The target is an anti-anti-sigma factor from Cellulomonas: MPPATPSDHRGPAGEVTTRTGTSDGIVVVLTGEVDAGLQPQMDAALDAVVRSGGAGGLVVDAEELTYIDSVGVSFLLRLREHTGGGRLTVLGTPPRVRTLLDLIGVTSRFDLHDRI

The starting binder was a nanobody, numbered here sequentially along its chain: QVQLVESGGGSVQAGGSLRLSCAASGNTDGIFAMGWFRQGPGKEREGVASIFLRSGATYYTDSVKGRFTISQDNAKNTIYLQMNSLKPEDTAMYFCAGARRTPDDDGRNRIEAYWGRGTQVTVSS

Predicted complex (target, then binder):
Amino acid sequence: MPPATPSDHRGPAGEVTTRTGTSDGIVVVLTGEVDAGLQPQMDAALDAVVRSGGAGGLVVDAEELTYIDSVGVSFLLRLREHTGGGRLTVLGTPPRVRTLLDLIGVTSRFDLHDRI
Amino acid sequence: QVQLVESGGGSVQAGGSLRLSCAASGNTDGIFAMGWFRQGPGKEREGVASIFLRSGATYYTDSVKGRFTISQDNAKNTIYLQMNSLKPEDTAMYFCAGARRTPDDDGRNRIEAYWGRGTQVTVSS
């Protein structure tokens, strides 16, 4: 039975985008598999956060996130640098992602909210 | 289906060193991160050190930075924790943990976590 690569079957495996939040802050939206293949999108999102200067807040929406690797975790930690030393709020955190963040010992840097 | 076995625990005087090992066996394809947790008497379990196996990126809790080093031997599916300058507050049961990437029914990757049974480290003053 021939295996297929995930990207060949489904197009891009994931997505990193931004939108305006309720307080005119930035919401970074993570969808699907976030890894090195999304580096340009992660760079663009970080640029938007840097240009905003943190005004209005910064939140990550992880409701549709399924997988994240070390590149994605590094991206989250870079985003956190723009919260003024506070915890980065992550909404809709899937249990599997929380488990990974616990395993790597970085959970104290995030305010993780599960999906309701 | 993945087994994690810790070894290298024991008793040592403050200032001493120990080296923990954690060997992964079974269906180890897809393991992408491993690390160490510890739980001291009457305390909650906390992360100590971790490593992403492909990139080599490492993370440490603040209380062990400069004293503990995590490393890997990919040929043996094994990680190590070199613990130097040990203190009585490092006394704990140390657990190995691992994250494995597997495709789900629709072909997307998901994360599964595995835990070892732990090895005791006791540091006397």

All structures and outcomes below came from computation, and none was confirmed by experiment.

The first candidate carried F32→W in CDR1, where the phenylalanine had rested against the target's Y67 and L100. Predicted binding was far weaker, and the nanobody could no longer be placed reliably. The larger indole ring probably did not fit the space. The starting sequence remained the working design.

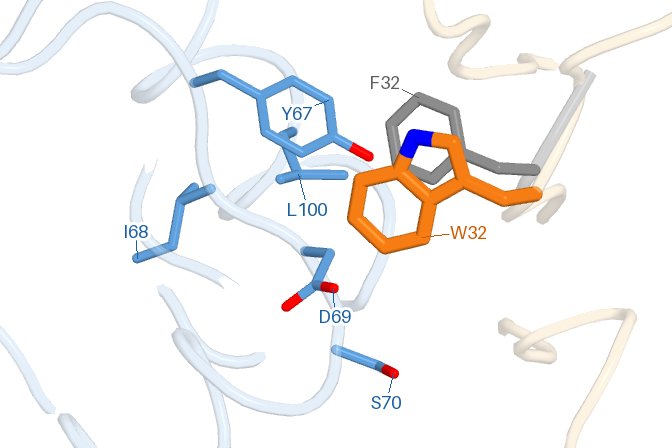
F32→W near target Y67, I68, D69, S70 and L100, with the old side chain gray, the new one orange and target residues blue. In every panel, a dashed line is a polar contact in that particular model; a bond that most other predictions lack is treated as absent in the text.

The next candidate paired F32→Y with R101→K in CDR3, where the arginine had also leaned on target Y67. It ranked better, and both edits were kept. Both new residues contacted Y67, while Y32 also reached target D69 and hydrogen-bonded to the backbone of I68. Tyrosine adds a hydroxyl without enlarging the ring, which may suit this partly polar loop, although the lysine could share the credit.

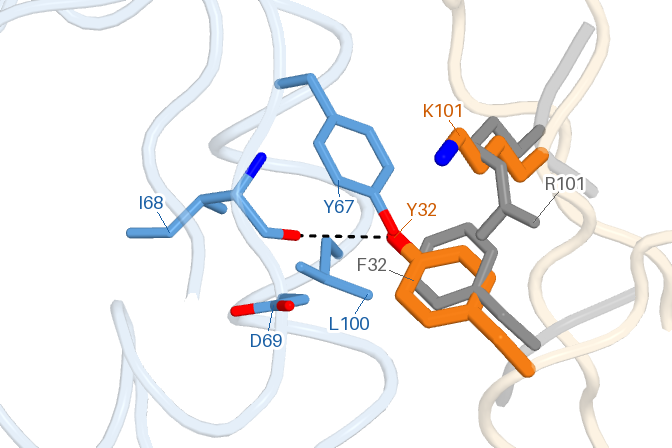
F32→Y and R101→K beside target Y67, I68, D69 and L100.

D29→S in CDR1 came with A99→L, R110→V and E112→D in CDR3. D29 had made no lasting contact, A99 had grazed target L100 and L103, and R110 and E112 had lain at the fringe of target R96. Predicted binding was improved, and all four entered the working design. L99 packed against both leucines, V110 met target T66, and D112 formed a salt bridge with R96, while S29 stayed clear. Binder S50 lost its hydrogen bond to the target's I104 backbone. Fuller hydrophobic packing and less positive charge near R96 were plausible contributors.

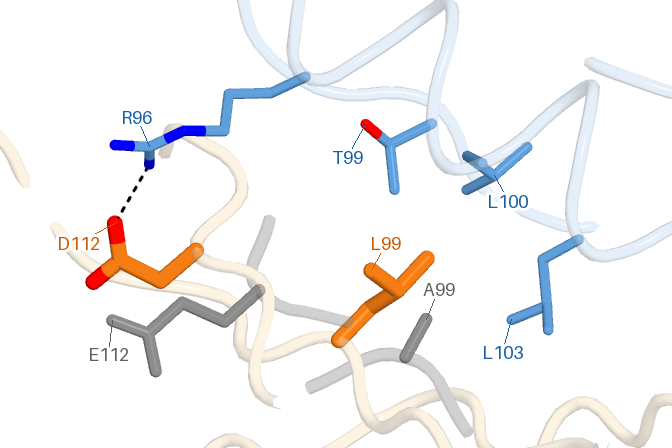
A99→L and E112→D with target R96, T99, L100 and L103.

In CDR2, S55→D replaced a serine that had hydrogen-bonded to target S70. The edit was computed to be favorable and was retained. Aspartate bonded to the same partner, so the contacts alone did not explain the gain, though a carboxylate may accept a hydrogen bond from S70 more strongly.

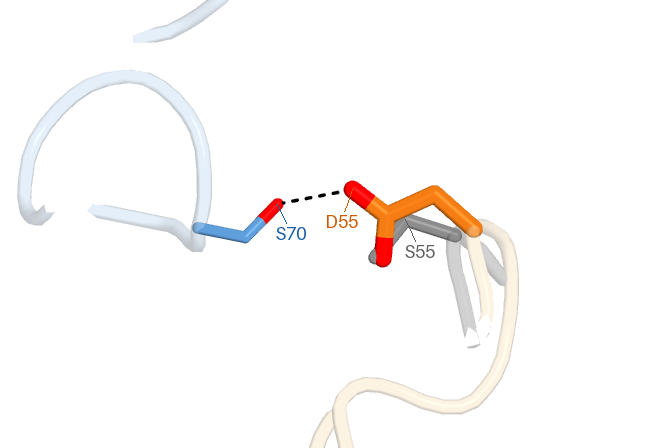
S55→D next to target S70.

A33→L in CDR1 was then combined with R100→K and N109→A in CDR3. Neither A33 nor R100 had engaged the target consistently, while N109 had hydrogen-bonded to target E33 and, through backbone, T66. Predicted binding was stronger, and the three edits were carried forward. L33 settled against target L100, L103 and I104, and A109 lay against E33 and Y67 while preserving the backbone bond to T66. K100 remained uninvolved. Leucine's coverage of the hydrophobic helix face seemed the likeliest benefit, although it was not tested alone and binder L99 lost its contact with L103.

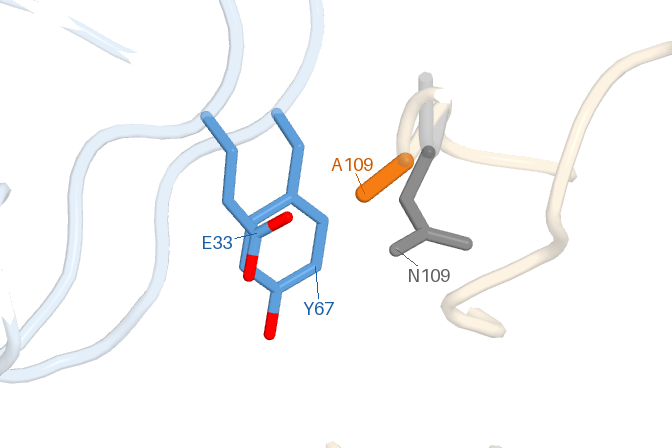
N109→A alongside target E33 and Y67.

F52→R altered a CDR2 ring that had lain across target D69, S70 and I104. This candidate ranked far worse and was dropped. Arginine only brushed S70, and binder Y32 lost its hold on target I68, D69 and L100. Despite the nearby acidic D69, a flexible, charged chain was apparently a poor substitute for a flat, nonpolar ring.

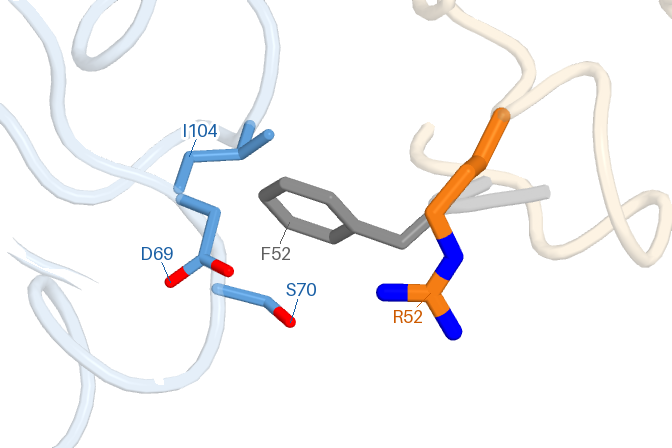
F52→R near target D69, S70 and I104.

Another candidate joined L33→Y, at the contact with target L100, L103 and I104, to D55→L, at the hydrogen bond with S70. The pair was expected to reduce affinity sharply and was rejected. Y33 still touched both leucines and bonded to the I104 backbone, but L55 scarcely reached S70, and binder Y32 came away from target D69 and L100. Crowding by the tyrosine, the loss of a polar partner for S70, or both could have been responsible.

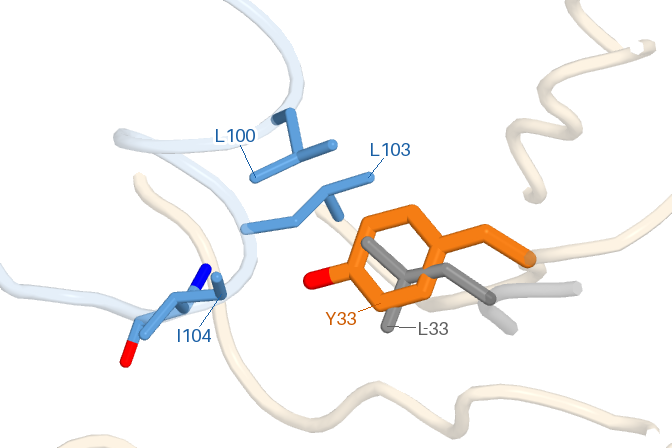
L33→Y against target L100, L103 and I104.

L99→V shortened the CDR3 side chain that had pressed on target L100. Predicted binding was reduced, so leucine stayed. Valine only skimmed L100 and L103, and new contacts from binder I111 to target V97 and L100 did not make up the difference. Position 99 appeared to need leucine's reach, consistent with the earlier candidate that had replaced alanine there.

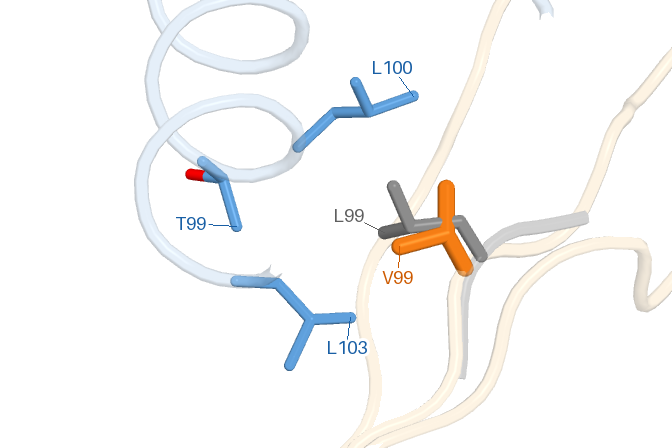
L99→V facing target T99, L100 and L103.

L99→T, K101→H and A109→Y were tried together in CDR3. L99 had contacted target L100, K101 had touched Y67 and by now formed a salt bridge with E33, and A109 had sat against E33, Y67 and the T66 backbone. The combination was computed to be highly unfavorable and was discarded. No dependable binding arrangement emerged. A shorter, polar residue at 99, a weakened charge at 101 and added bulk at 109 were all possible causes.

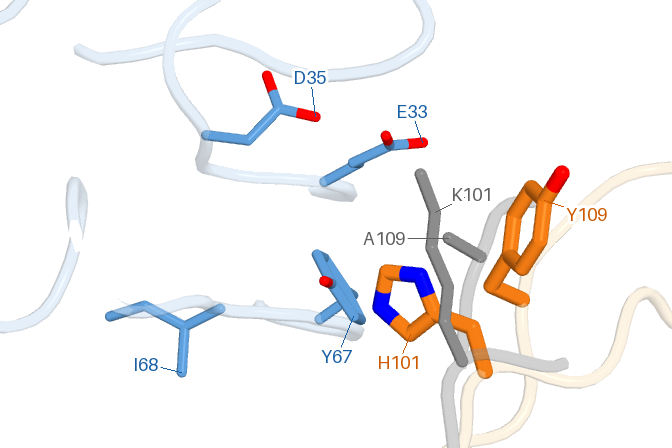
A109→Y and K101→H overlaid on the earlier design's pose, with target E33, D35, Y67 and I68.

Y59→F removed the hydroxyl from a CDR2 tyrosine that had rested on target I104. Predicted binding was essentially unchanged, and the working design kept tyrosine. Phenylalanine made the same contact, suggesting that the hydroxyl contributed little.

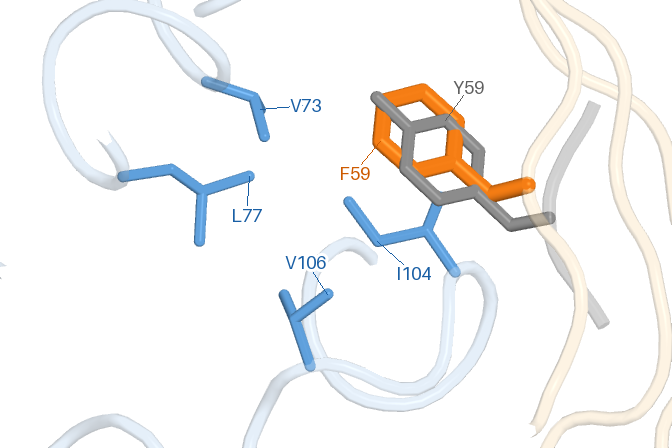
Y59→F among target V73, L77, I104 and V106.

The following candidate carried F52→S, Y59→I and A109→L. The original residues had met the target at D69, S70 and I104 (F52), at I104 (Y59), and at E33, T66 and Y67 (A109). Predicted binding was much weaker, and the edits were abandoned. The complex was too uncertain for its contacts to be read. Losing the F52 ring would fit the earlier arginine result, but the other edits could also have mattered.

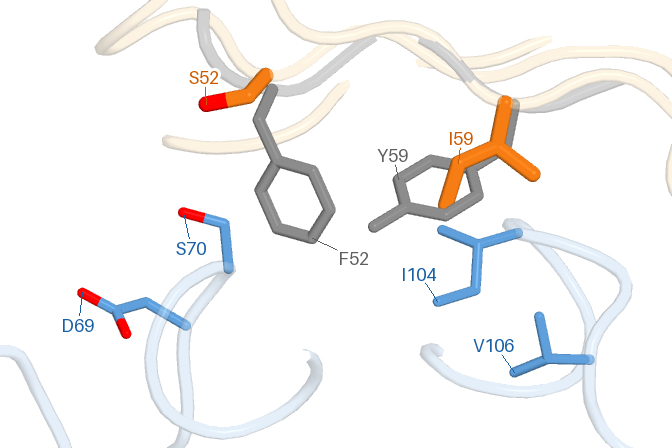
Y59→I and F52→S superimposed on the earlier design's pose, with target D69, S70, I104 and V106.

Y59→N, again at the I104 contact, was paired with R108→Q in CDR3, where arginine had only grazed target T66. The candidate ranked about level with the working design and was not adopted. N59 still touched I104, and Q108 hydrogen-bonded to target T66 and the A13 backbone. Elsewhere, binder L33, F52 and D55 lost their respective contacts with target L100, D69 and S70, so gains and losses may have cancelled.

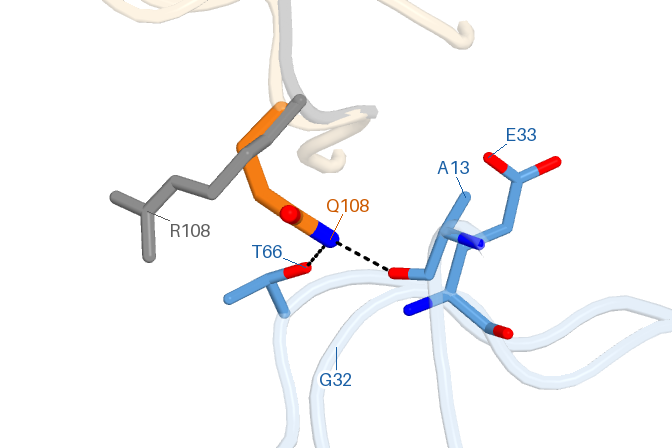
R108→Q with target A13, G32, E33 and T66.

Next came Y59→V, A97→L, R108→L and D112→S. Y59 had lain on target I104 and A97, in CDR3, on L103, while R108 and D112 had been only marginally in touch with T66 and R96. Predicted binding was greatly reduced, and none was kept. The nanobody shifted, with V59 moving to target G105 and V106 and binder Y32 losing I68, D69 and L100. L97 still met L103, but L108 and S112 made little or no contact. The bulkier residue at 97 might have pushed the binder out of register, though no edit was isolated.

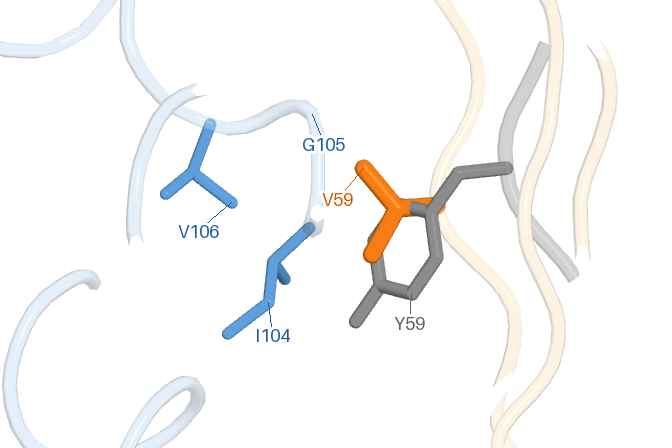
Y59→V beside target I104, G105 and V106.

Y32→T and K101→S changed two neighbors of target Y67. Y32 had also contacted D69, L100 and the I68 backbone, and K101 had paired with E33. This candidate ranked far below the working design, which stood. T32 retained only Y67, S101 hardly reached it, and binder A109 lost its backbone bond to target T66. These small side chains probably could not replace the ring's packing and the lysine's length and charge.

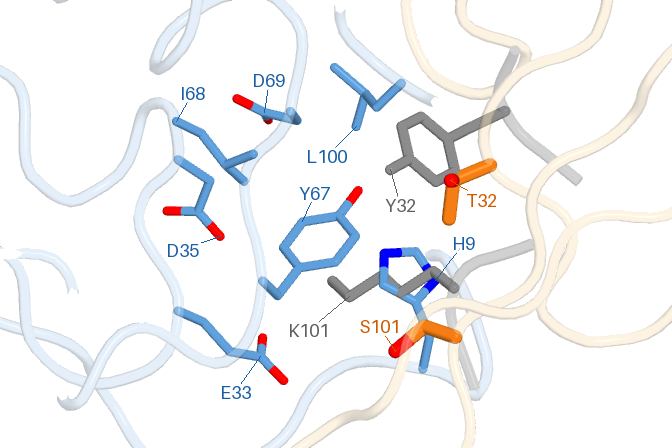
Y32→T and K101→S with target H9, E33, D35, Y67, I68, D69 and L100.

A57→I enlarged a CDR2 residue that had made no persistent target contact. The edit was expected to enhance affinity and joined the working design. Isoleucine only brushed target S70, while binder Y59 gained a contact with V106. The direct contact explained little, so any benefit may have come from positioning neighboring side chains.

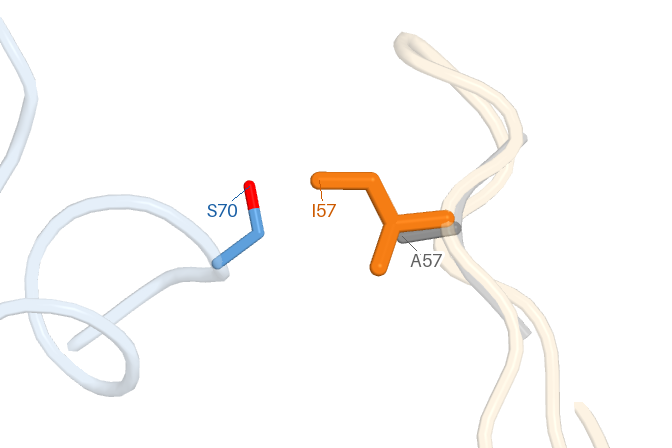
A57→I near target S70.

L33→S was combined with K101→N, replacing the residues that had covered target L100, L103 and I104 and engaged E33 and Y67, respectively. Predicted binding was far weaker, and both edits were set aside. S33 barely reached the leucines, and N101 kept Y67 but lacked the salt bridge. Binder Y32 and A97 also lost touch with target L100 and L103. The loss of hydrophobic cover and of charge pairing could each have contributed.

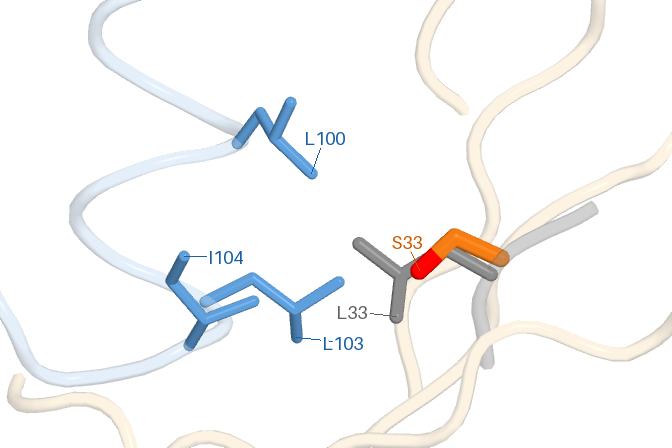
L33→S opposite target L100, L103 and I104.

Y59→F was tried again with I57 in place, the tyrosine now having contacted both target I104 and V106. Predicted binding hardly changed, and tyrosine was retained. Phenylalanine preserved both contacts, so the hydroxyl again seemed dispensable.

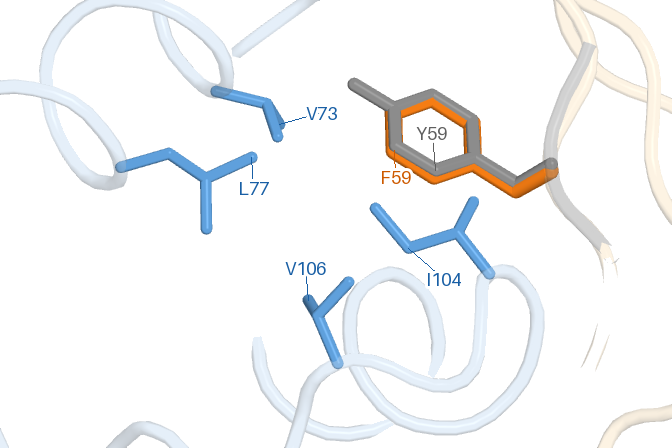
Y59→F with target V73, L77, I104 and V106.

The best design overall was the one produced by A57→I, which also carried D29→S, F32→Y, A33→L, S55→D, A99→L, R100→K, R101→K, N109→A, R110→V and E112→D. It ranked far better than the start, and its interface was predicted with confidence.

Its sequence was: QVQLVESGGGSVQAGGSLRLSCAASGNTSGIYLMGWFRQGPGKEREGVASIFLRDGITYYTDSVKGRFTISQDNAKNTIYLQMNSLKPEDTAMYFCAGLKKTPDDDGRAVIDAYWGRGTQVTVSS

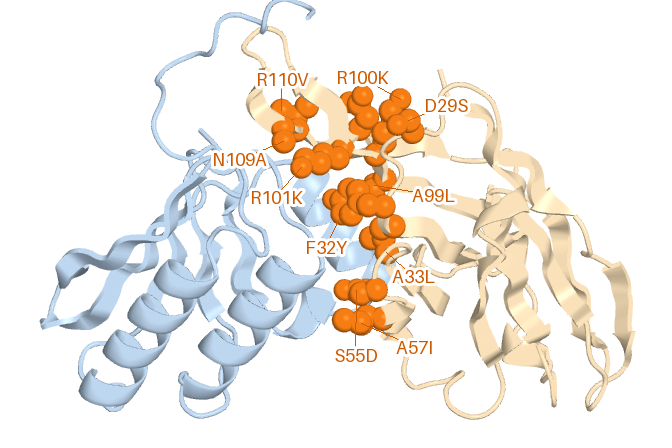
The final complex, with the target pale blue, the binder pale orange and side chains that differ from the start as orange spheres.

The predictions favored a binder that covered the target's hydrophobic L100, L103 and I104 while gripping the loop residues T66 to D69 and nearby E33. On the hydrophobic face, they favored leucine at binder positions 33 and 99 and phenylalanine at 52, supported by F37, S50 and A97 against target L103. Along the loop, they favored tyrosine at binder 32 to pack and reach the I68 backbone, lysine at 101 to pair with target E33, and a small alanine at 109. Several of these preferences rested on combined edits. Aspartate at 55 and isoleucine at 57, both near target S70, were each favorable alone, while position 59 accepted tyrosine or phenylalanine equally.

The predictions argued most directly against tryptophan at binder 32, arginine at 52 and the shorter valine at 99. Evidence from combinations also discouraged small polar residues at 32, 33 or 52, tyrosine at 33, leucine at 55, added bulk at 97 or 109, and removal of the positive charge at 101.